User: The target is a DUF2620 domain-containing protein from Gammaproteobacteria.

Target sequence: MMKKIGIAGLQREQIKTLIELTAPGEFECHILSDMDAAMKVKTGDLDYYIGACNTGAGAALSMAIAIIGYNKSATIAKPGIKAKPEQITQFIAEGKVAFGLSVEHVEHAVPLLISQLR

Starting antibody Fv, numbered sequentially along each chain: VH: QVQLQQSGPRLVRPSQTLSLTCAISGDSITSTTTVWSWIRQSPSRGLEWLGRTVYVAFWRDDYAVSVKSRITVNPDTSRNQFTLQLNSVTPEDTALYYCARILLRTSPSEETYFYWGQGTLVTVSS VL: QSALTQPASVSGSPGQSITISCTGTSSYIGNNDRISWYQQHPDKAPKVLLYEVSKRPSGVSSRFSGSKSGNTASLTISGLQAEDQADYHCSSLKNAATWVFGGGTKLTVL

Predicted starting complex, target first:
């Protein structure tokens, strides 16, 4: 069964392109509002949530935290702080399904996250 | 302004390896979401996409099913170029070979289509 | 056999409009907007006419237009001119990794 990702926040089309380049044919991508994406992850209609904003913990991830849960949400990249592959591995092992990142790291962080979610 | 300059031999013997080089100017081979491809054209099969490489935090390669067992596309960051290697060629591999570039960034001002090199006719015969 | 089906040839007279079709599956055409059209004159590399179904790059004449309905994409050339005589190729990008081309259409201007 193909895994499904909800993409919210900023740079959503670029995030979709990066997912497709990194793992072609392995994910079904849905560009949605932060509320719709978070609700669909909560109901099981989507497997993962990815949201980019200026801080990585802004409005895009706050809706995911409120709906999906703090314990299932993680920020993988912050302003000035790139994603660390070992941190992503740990977040996945902890059962995180909602991921926030700052827009400046989209091109670096999205491929790293996707390579581990495949 | 991006330019693609192809080089490589035009005659290859059956069972040998076809090798072509595409030198890039005006862009970096590690430019994120820029896809570097090889495409060939023959009278019998028309335009046929062969494979590509792209840098997305790491190198990602994908190849057409028809050639997947014989093809490699290699980036060379020090020379800002990429190569095609097609192993175990037969006369059916005789074609006009193009390298091509496409940027898949979705900025509203970005135009997402192939930009082509000049082409290299490769003949595979004894 | 191509994953995208184009007519082998089309003809028209100067001043007329013609349409070239490109038919595929829902994954290649119907649910996919990464569809491009290339014009190729003899002994030259293909040159883009349209991308993302209907968008024209700078410098491409407005006589070239594109559309999609169901699993068929279409290139329309209005006000046909002698220099439009060329081969025309459609292409589709699936999943950012798989490019396919149609078999090509030879346009003859009579």
């Amino acid at each position: 069964m193909m895994k499904k990702i909800g993409i919210a926040g900023l740079q959503r089309e670029q995030i979709k392109t990066l997912i497709e380049l990194t793992a072609p044919g392995e994910f079904e991508c849905h560009i949605l509002s932060d509320m719709d994406a978070a609700m669909k992850v909560k109901t099981g209609d989507l497997d993962y949530y990815i949201g980019a904003c200026n801080t990585g913990a802004g409005a895009a991830l706050s809706m995911a935290i409120a709906i999906i849960g703090y314990n299932k949400s993680a920020t993988i990249a912050k302003p000035g702080i790139k994603a660390k592959p070992e941190q992503i591995t740990q977040f996945i092992a902890e059962g995180k399904v909602a991921f926030g990142l700052s827009v400046e790291h989209v091109e670096h962080a999205v491929p790293l996250l996707i390579s581990q979610l495949r | 302004q991006v330019q693609l300059q192809q080089s490589g031999p035009r005659l290859v013997r059956p069972s040998q390896t076809l090798s072509l080089t595409c030198a890039i100017s005006g862009d970096s081979i590690t430019s994120t979401t820029t896809v570097w491809s090889w495409i060939r054209q023959s009278p019998s099969r028309g335009l046929e996409w062969l494979g590509r490489t792209v840098y997305v935090a790491f190198w990602r390669d994908d190849y057409a099913v028809s050639v997947k067992s014989r093809i490699t596309v290699n980036p060379d960051t020090s020379r800002n170029q990429f190569t095609l290697q097609l192993n175990s060629v037969t006369p059916e591999d005789t074609a006009l070979y193009y390298c091509a570039r496409i940027l898949l960034r979705t900025s509203p001002s970005e135009e997402t289509y192939f930009y082509w090199g000049q082409g290299t006719l490769v003949t595979v015969s004894s | 056999q191509s994953a995208l089906t184009q007519p082998a040839s089309v003809s028209g007279s100067p001043g007329q409009s013609i349409t070239i079709s490109c038919t595929g599956t829902s994954s290649y055409i119907g649910n996919n907007d990464r569809i491009s059209w290339y014009q190729q004159h003899p002994d030259k590399a293909p040159k883009v006419l349209l991308y993302e179904v209907s968008k024209r790059p700078s410098g491409v004449s407005s006589r070239f237009s594109g559309s999609k309905s169901g699993n068929t994409a279409s290139l329309t050339i209005s006000g046909l001119q002698a220099e439009d005589q060329a081969d025309y190729h459609c292409s589709s990008l699936k999943n950012a990794a798989t490019w396919v081309f149609g078999g090509g259409t030879k346009l003859t201007v009579l």

Expert: All structures and outcomes here are predictions; none is measured.

User: The first candidate carries VH F58→Y and VL R34→Y. The phenylalanine rests on target P111 and S115, and the arginine hydrogen-bonds to target T17. Is this a poorer predicted binder than the starting design?

Expert: Yes, far poorer. No reliable pose emerges, so contacts cannot explain why. The starting design remains the current lead.

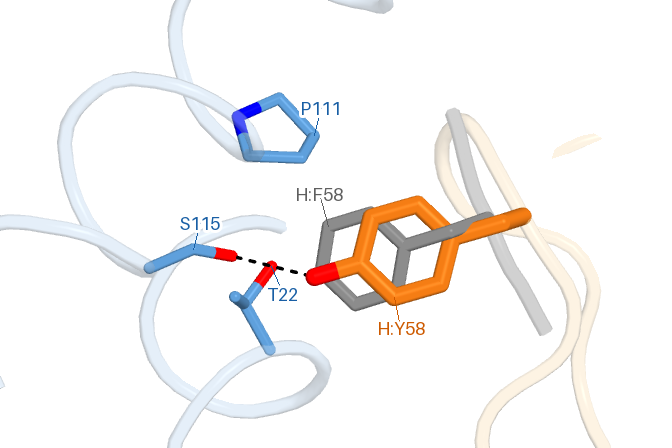
VH F58→Y, old side chain gray and new orange, with target T22, P111 and S115 in blue. Throughout, dashed lines are the polar contacts of just the one model drawn; the text counts only contacts that most of the models share.

User: Characterise the effect of VH T33→L with VH T106→V. The first threonine contacts target L21, while the second grazes E13 and Q14.

Expert: Favourable: predicted binding improves, making this the current lead. VH L33 lies against target Q14, T17 and L18, and VH V106 against E13. Nonpolar side chains probably cover this helix better, though either mutation could be responsible.

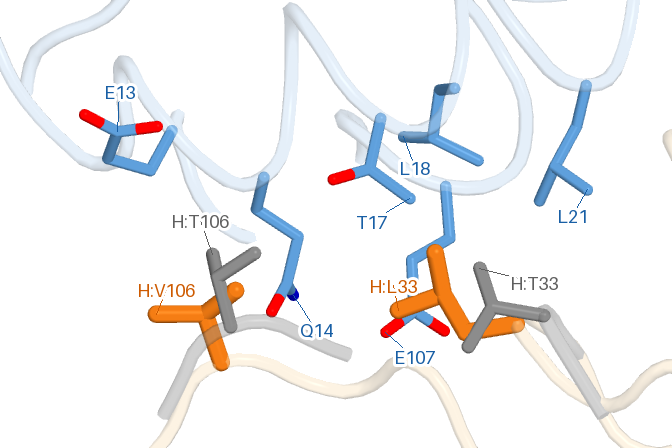
VH T33→L and T106→V with target E13, Q14, T17, L18 and L21.

User: Should I expect VH L33→T, VH L104→Y and VL L93→S to leave binding intact, or change it? The first leucine touches target Q14, T17 and L18, the second T17 and L21, and the third nothing consistently.

Expert: Expect a change for the worse, so the current lead stays. VH T33 meets target L18 and L21, and VH Y104 keeps the leucine's partners, but VL R34 loses its bond to target T17. The bulky tyrosine may displace its neighbours.

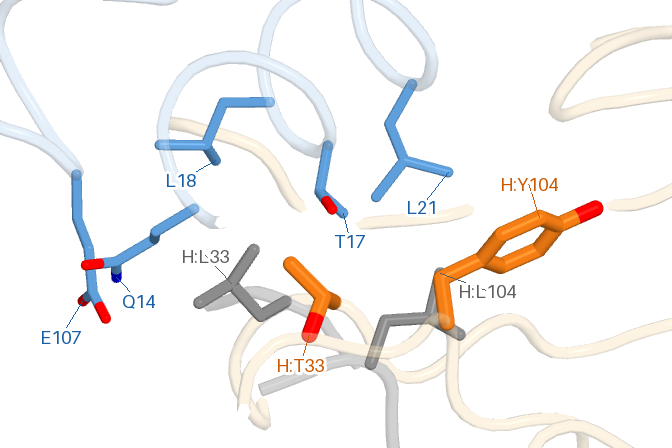
VH L33→T and L104→Y with target Q14, T17, L18 and L21.

User: Are VH V35→S, VH F58→Y and VL N95→Q likely to harm binding? The valine brushes target L21, the phenylalanine now contacts T22 and S115, and the asparagine touches P24.

Expert: Yes, they are predicted to be very harmful and are dropped. Without a dependable pose, the cause is unclear.

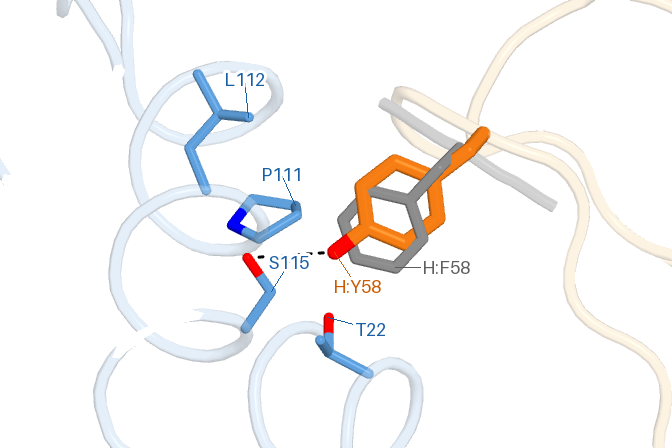
VH F58→Y with target T22, P111, L112 and S115.

User: Consider VH R52→I, VH R60→E and VL R34→Q. VH R52 grazes target L21 and P24, and VH R60 hydrogen-bonds to the target's T22 backbone, near R118. VL R34 bonds to target T17 and forms a salt bridge with E20. Is this candidate a poorer binder than the current lead?

Expert: Yes, far poorer in the prediction, and it is set aside. Its placement is uncertain, but losing the arginines' polar contacts may outweigh any relief of repulsion from target R118.

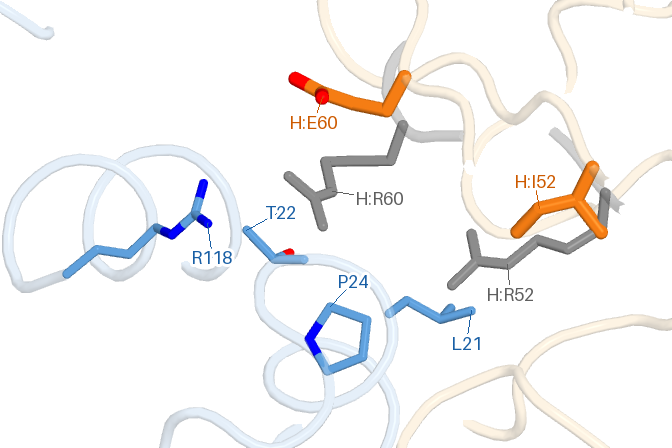
VH R60→E and R52→I, overlaid on the earlier design's pose, with target L21, T22, P24 and R118.

User: Characterise VH T32→H with VH F58→Y. The threonine hydrogen-bonds to target E107, and the phenylalanine sits against T22 and S115.

Expert: Unfavourable: predicted binding suffers greatly, so neither is kept. VH H32 preserves the bond, but VH Y58 touches only target T22, and contacts elsewhere shift. Every candidate so far with this tyrosine fares very badly, suggesting its hydroxyl fits poorly, although it never appears alone.

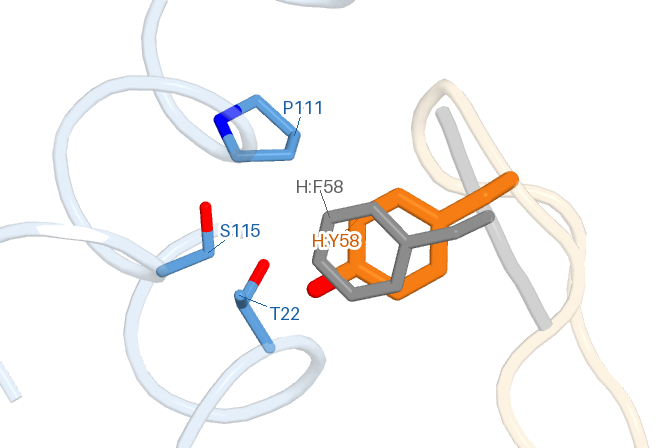
VH F58→Y with target T22, P111 and S115.

User: Should I expect just VH L33→T and VH L104→Y to leave binding intact? Together these leucines cover target Q14, T17, L18 and L21.

Expert: No, expect it to worsen; the current lead holds. VH T33 touches target T17 and L21, VH Y104 only L21, and VL R34 again loses its hydrogen bond. The pair is therefore costly even without VL L93→S, perhaps because leucines fit the helix more closely.

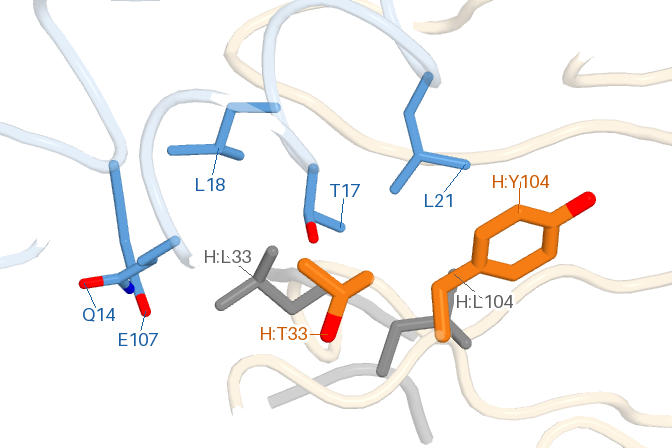
VH L33→T and L104→Y beside target Q14, T17, L18 and L21.

User: Are VH V56→L, VL K94→Y and VL N95→G likely to be harmful? The valine contacts target L21, T22 and P111, the lysine has no stable partner, and the asparagine touches P24.

Expert: No, they are predicted to be beneficial, and all three join the current lead. VH L56 reaches target L18 alongside L21 and P111, VL Y94 makes no lasting contact, and VL G95 skims target E20. VH V35 settles against target L21, VH R52 bonds to that residue's backbone, and VH R60 bonds to target S115, although VH T32 leaves target E107. The leucine may fill a hydrophobic patch while glycine makes room, but their contributions are not separated.

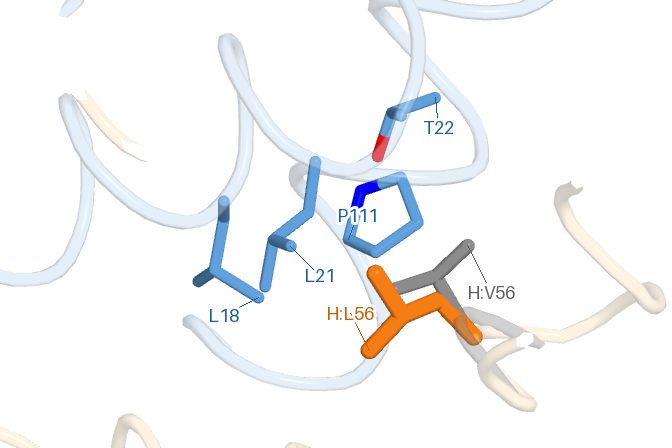
VH V56→L with target L18, L21, T22 and P111.

User: Is a candidate with VL G95→A and VL A96→L a poorer binder? The glycine skims target E20, while the alanine contacts E20 and L21 and bonds to E20 through its own backbone.

Expert: Yes, predicted binding is far poorer, and both are discarded. There is no trustworthy pose, though this loop may lack room for larger side chains.

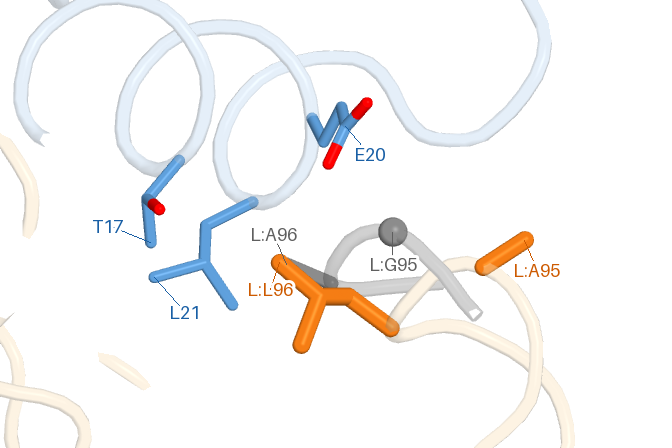
VL A96→L and G95→A with target T17, E20 and L21.

User: Characterise VH R52→G with VH L104→F. The arginine bonds to the target's L21 backbone. The leucine covers target T17 and L21, and its backbone bonds to Q14.

Expert: Strongly unfavourable for predicted binding, leaving the current lead unchanged. VH G52 loses touch with the target, while VH F104 keeps the packing but not the hydrogen bond. VH R60 also releases target S115. Those missing bonds plausibly contribute.

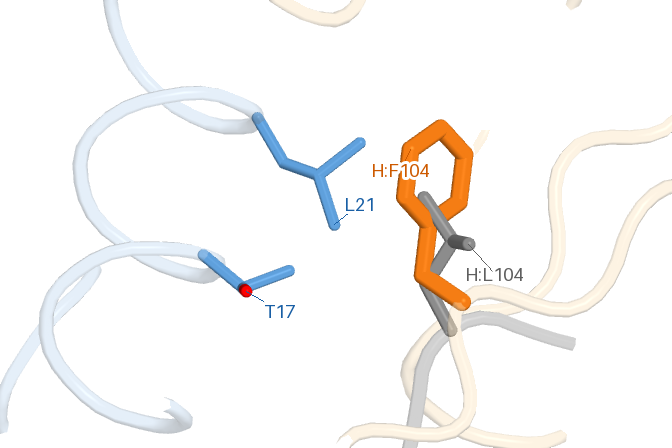
VH L104→F with target T17 and L21.

User: Should I expect VH L56→V, VH L104→Y and VL G95→N to change binding? The first leucine contacts target L18, L21 and P111, the second Q14, T17 and L21, and the glycine brushes E20.

Expert: Yes, expect a change for the worse, so none is retained. VH V56 trades target L18 for T22, VH Y104 lacks the bond to target Q14, and VL N95 grazes target P24 and G25. Poorer coverage of the helix may be responsible.

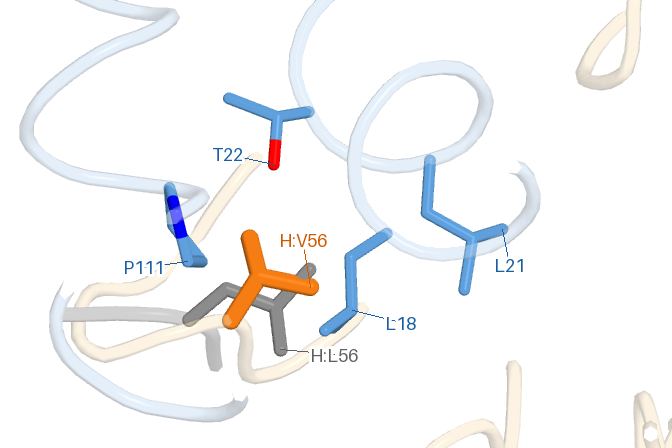
VH L56→V with target L18, L21, T22 and P111.

User: Are VH V35→L, VL R34→L and VL G95→K likely to be harmful? The valine rests on target L21, the arginine bonds to T17, and the glycine lies near E20.

Expert: Yes, severely so in the prediction, and the current lead stands. No clear pose reveals why, though leucine cannot supply the arginine's hydrogen bond.

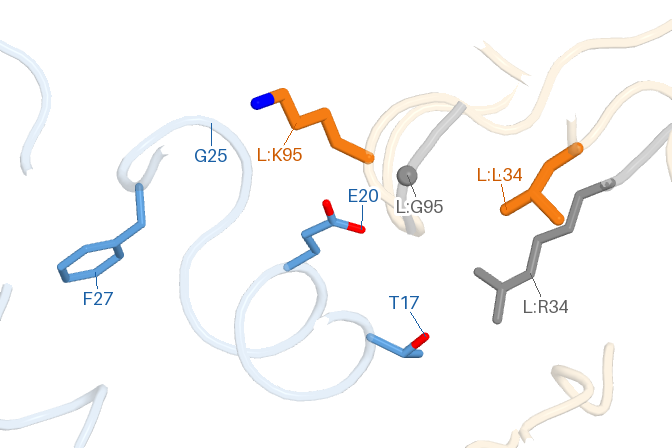
VL G95→K and R34→L with target T17, E20, G25 and F27.

User: Do VH L33→T, L56→V and V106→T make a poorer binder? The first leucine now touches target L18 and E107, the second L18, L21 and P111, and the valine E13 and Q14.

Expert: Yes, a far poorer predicted binder, so these reversions are rejected. VH T33 only grazes target L21, VH V56 misses target L18, and VH T106 keeps target Q14 but loses E13. Uncovering hydrophobic L18 on the target is a plausible cost.

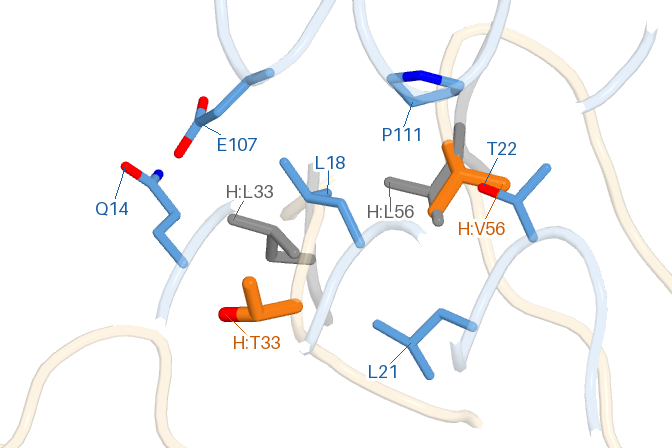
VH L56→V and L33→T with target L18, L21, E107 and P111.

User: Characterise VH L56→Y, VH R60→T and VL G95→H. The leucine covers target L18, L21 and P111, the arginine touches T22 and bonds to S115, and the glycine skims E20.

Expert: Unfavourable: predicted binding falls sharply, and none is adopted. Crowding or a lost hydrogen bond could contribute, but the pose is too uncertain to tell.

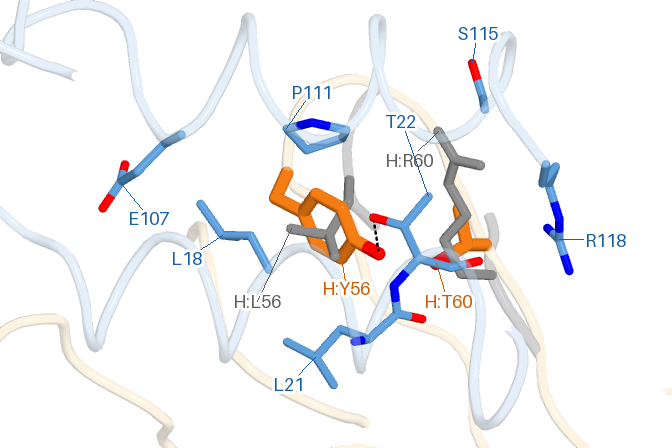
VH L56→Y and R60→T with target L18, L21, T22, P111 and S115.

User: Which design is best overall, and what does this target want?

Expert: The best carries VH T33→L, V56→L and T106→V with VL K94→Y and N95→G. It has a confidently modelled interface and far better predicted binding than the start.

Final sequence: VH: QVQLQQSGPRLVRPSQTLSLTCAISGDSITSTLTVWSWIRQSPSRGLEWLGRTVYLAFWRDDYAVSVKSRITVNPDTSRNQFTLQLNSVTPEDTALYYCARILLRVSPSEETYFYWGQGTLVTVSS VL: QSALTQPASVSGSPGQSITISCTGTSSYIGNNDRISWYQQHPDKAPKVLLYEVSKRPSGVSSRFSGSKSGNTASLTISGLQAEDQADYHCSSLYGAATWVFGGGTKLTVL

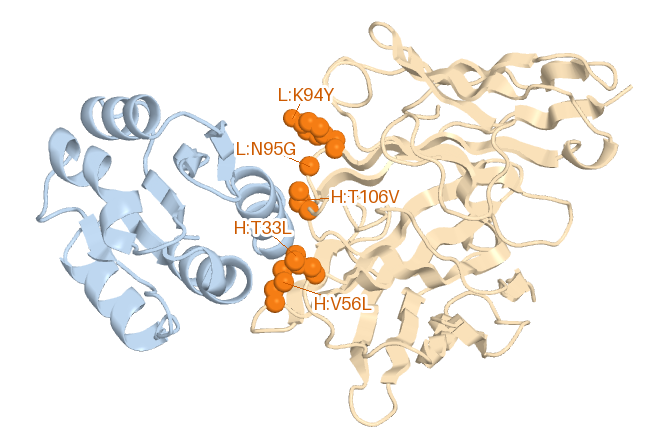
The final complex, target pale blue and binder pale orange, with mutated side chains as orange spheres.

The predictions favour aliphatic side chains along the target helix from E13 to L21: leucines at VH 33, 56 and 104, and valines at VH 35 and 106. Alanines fit alongside, with VH A57 on target L112, VL A96 on E20 and L21, and VL A97 on P24. Arginines supply polar anchors: VH R52 to the target's L21 backbone, VH R60 to S115, VH R105 to E107 and VL R34 to T17.

They disfavour aromatics at VH 56 or 104, tyrosine at VH 58, larger residues at VL 95 and 96, and replacing VH R52, VH R60 or VL R34. Because the mutations all come in groups, each single-position preference remains an inference.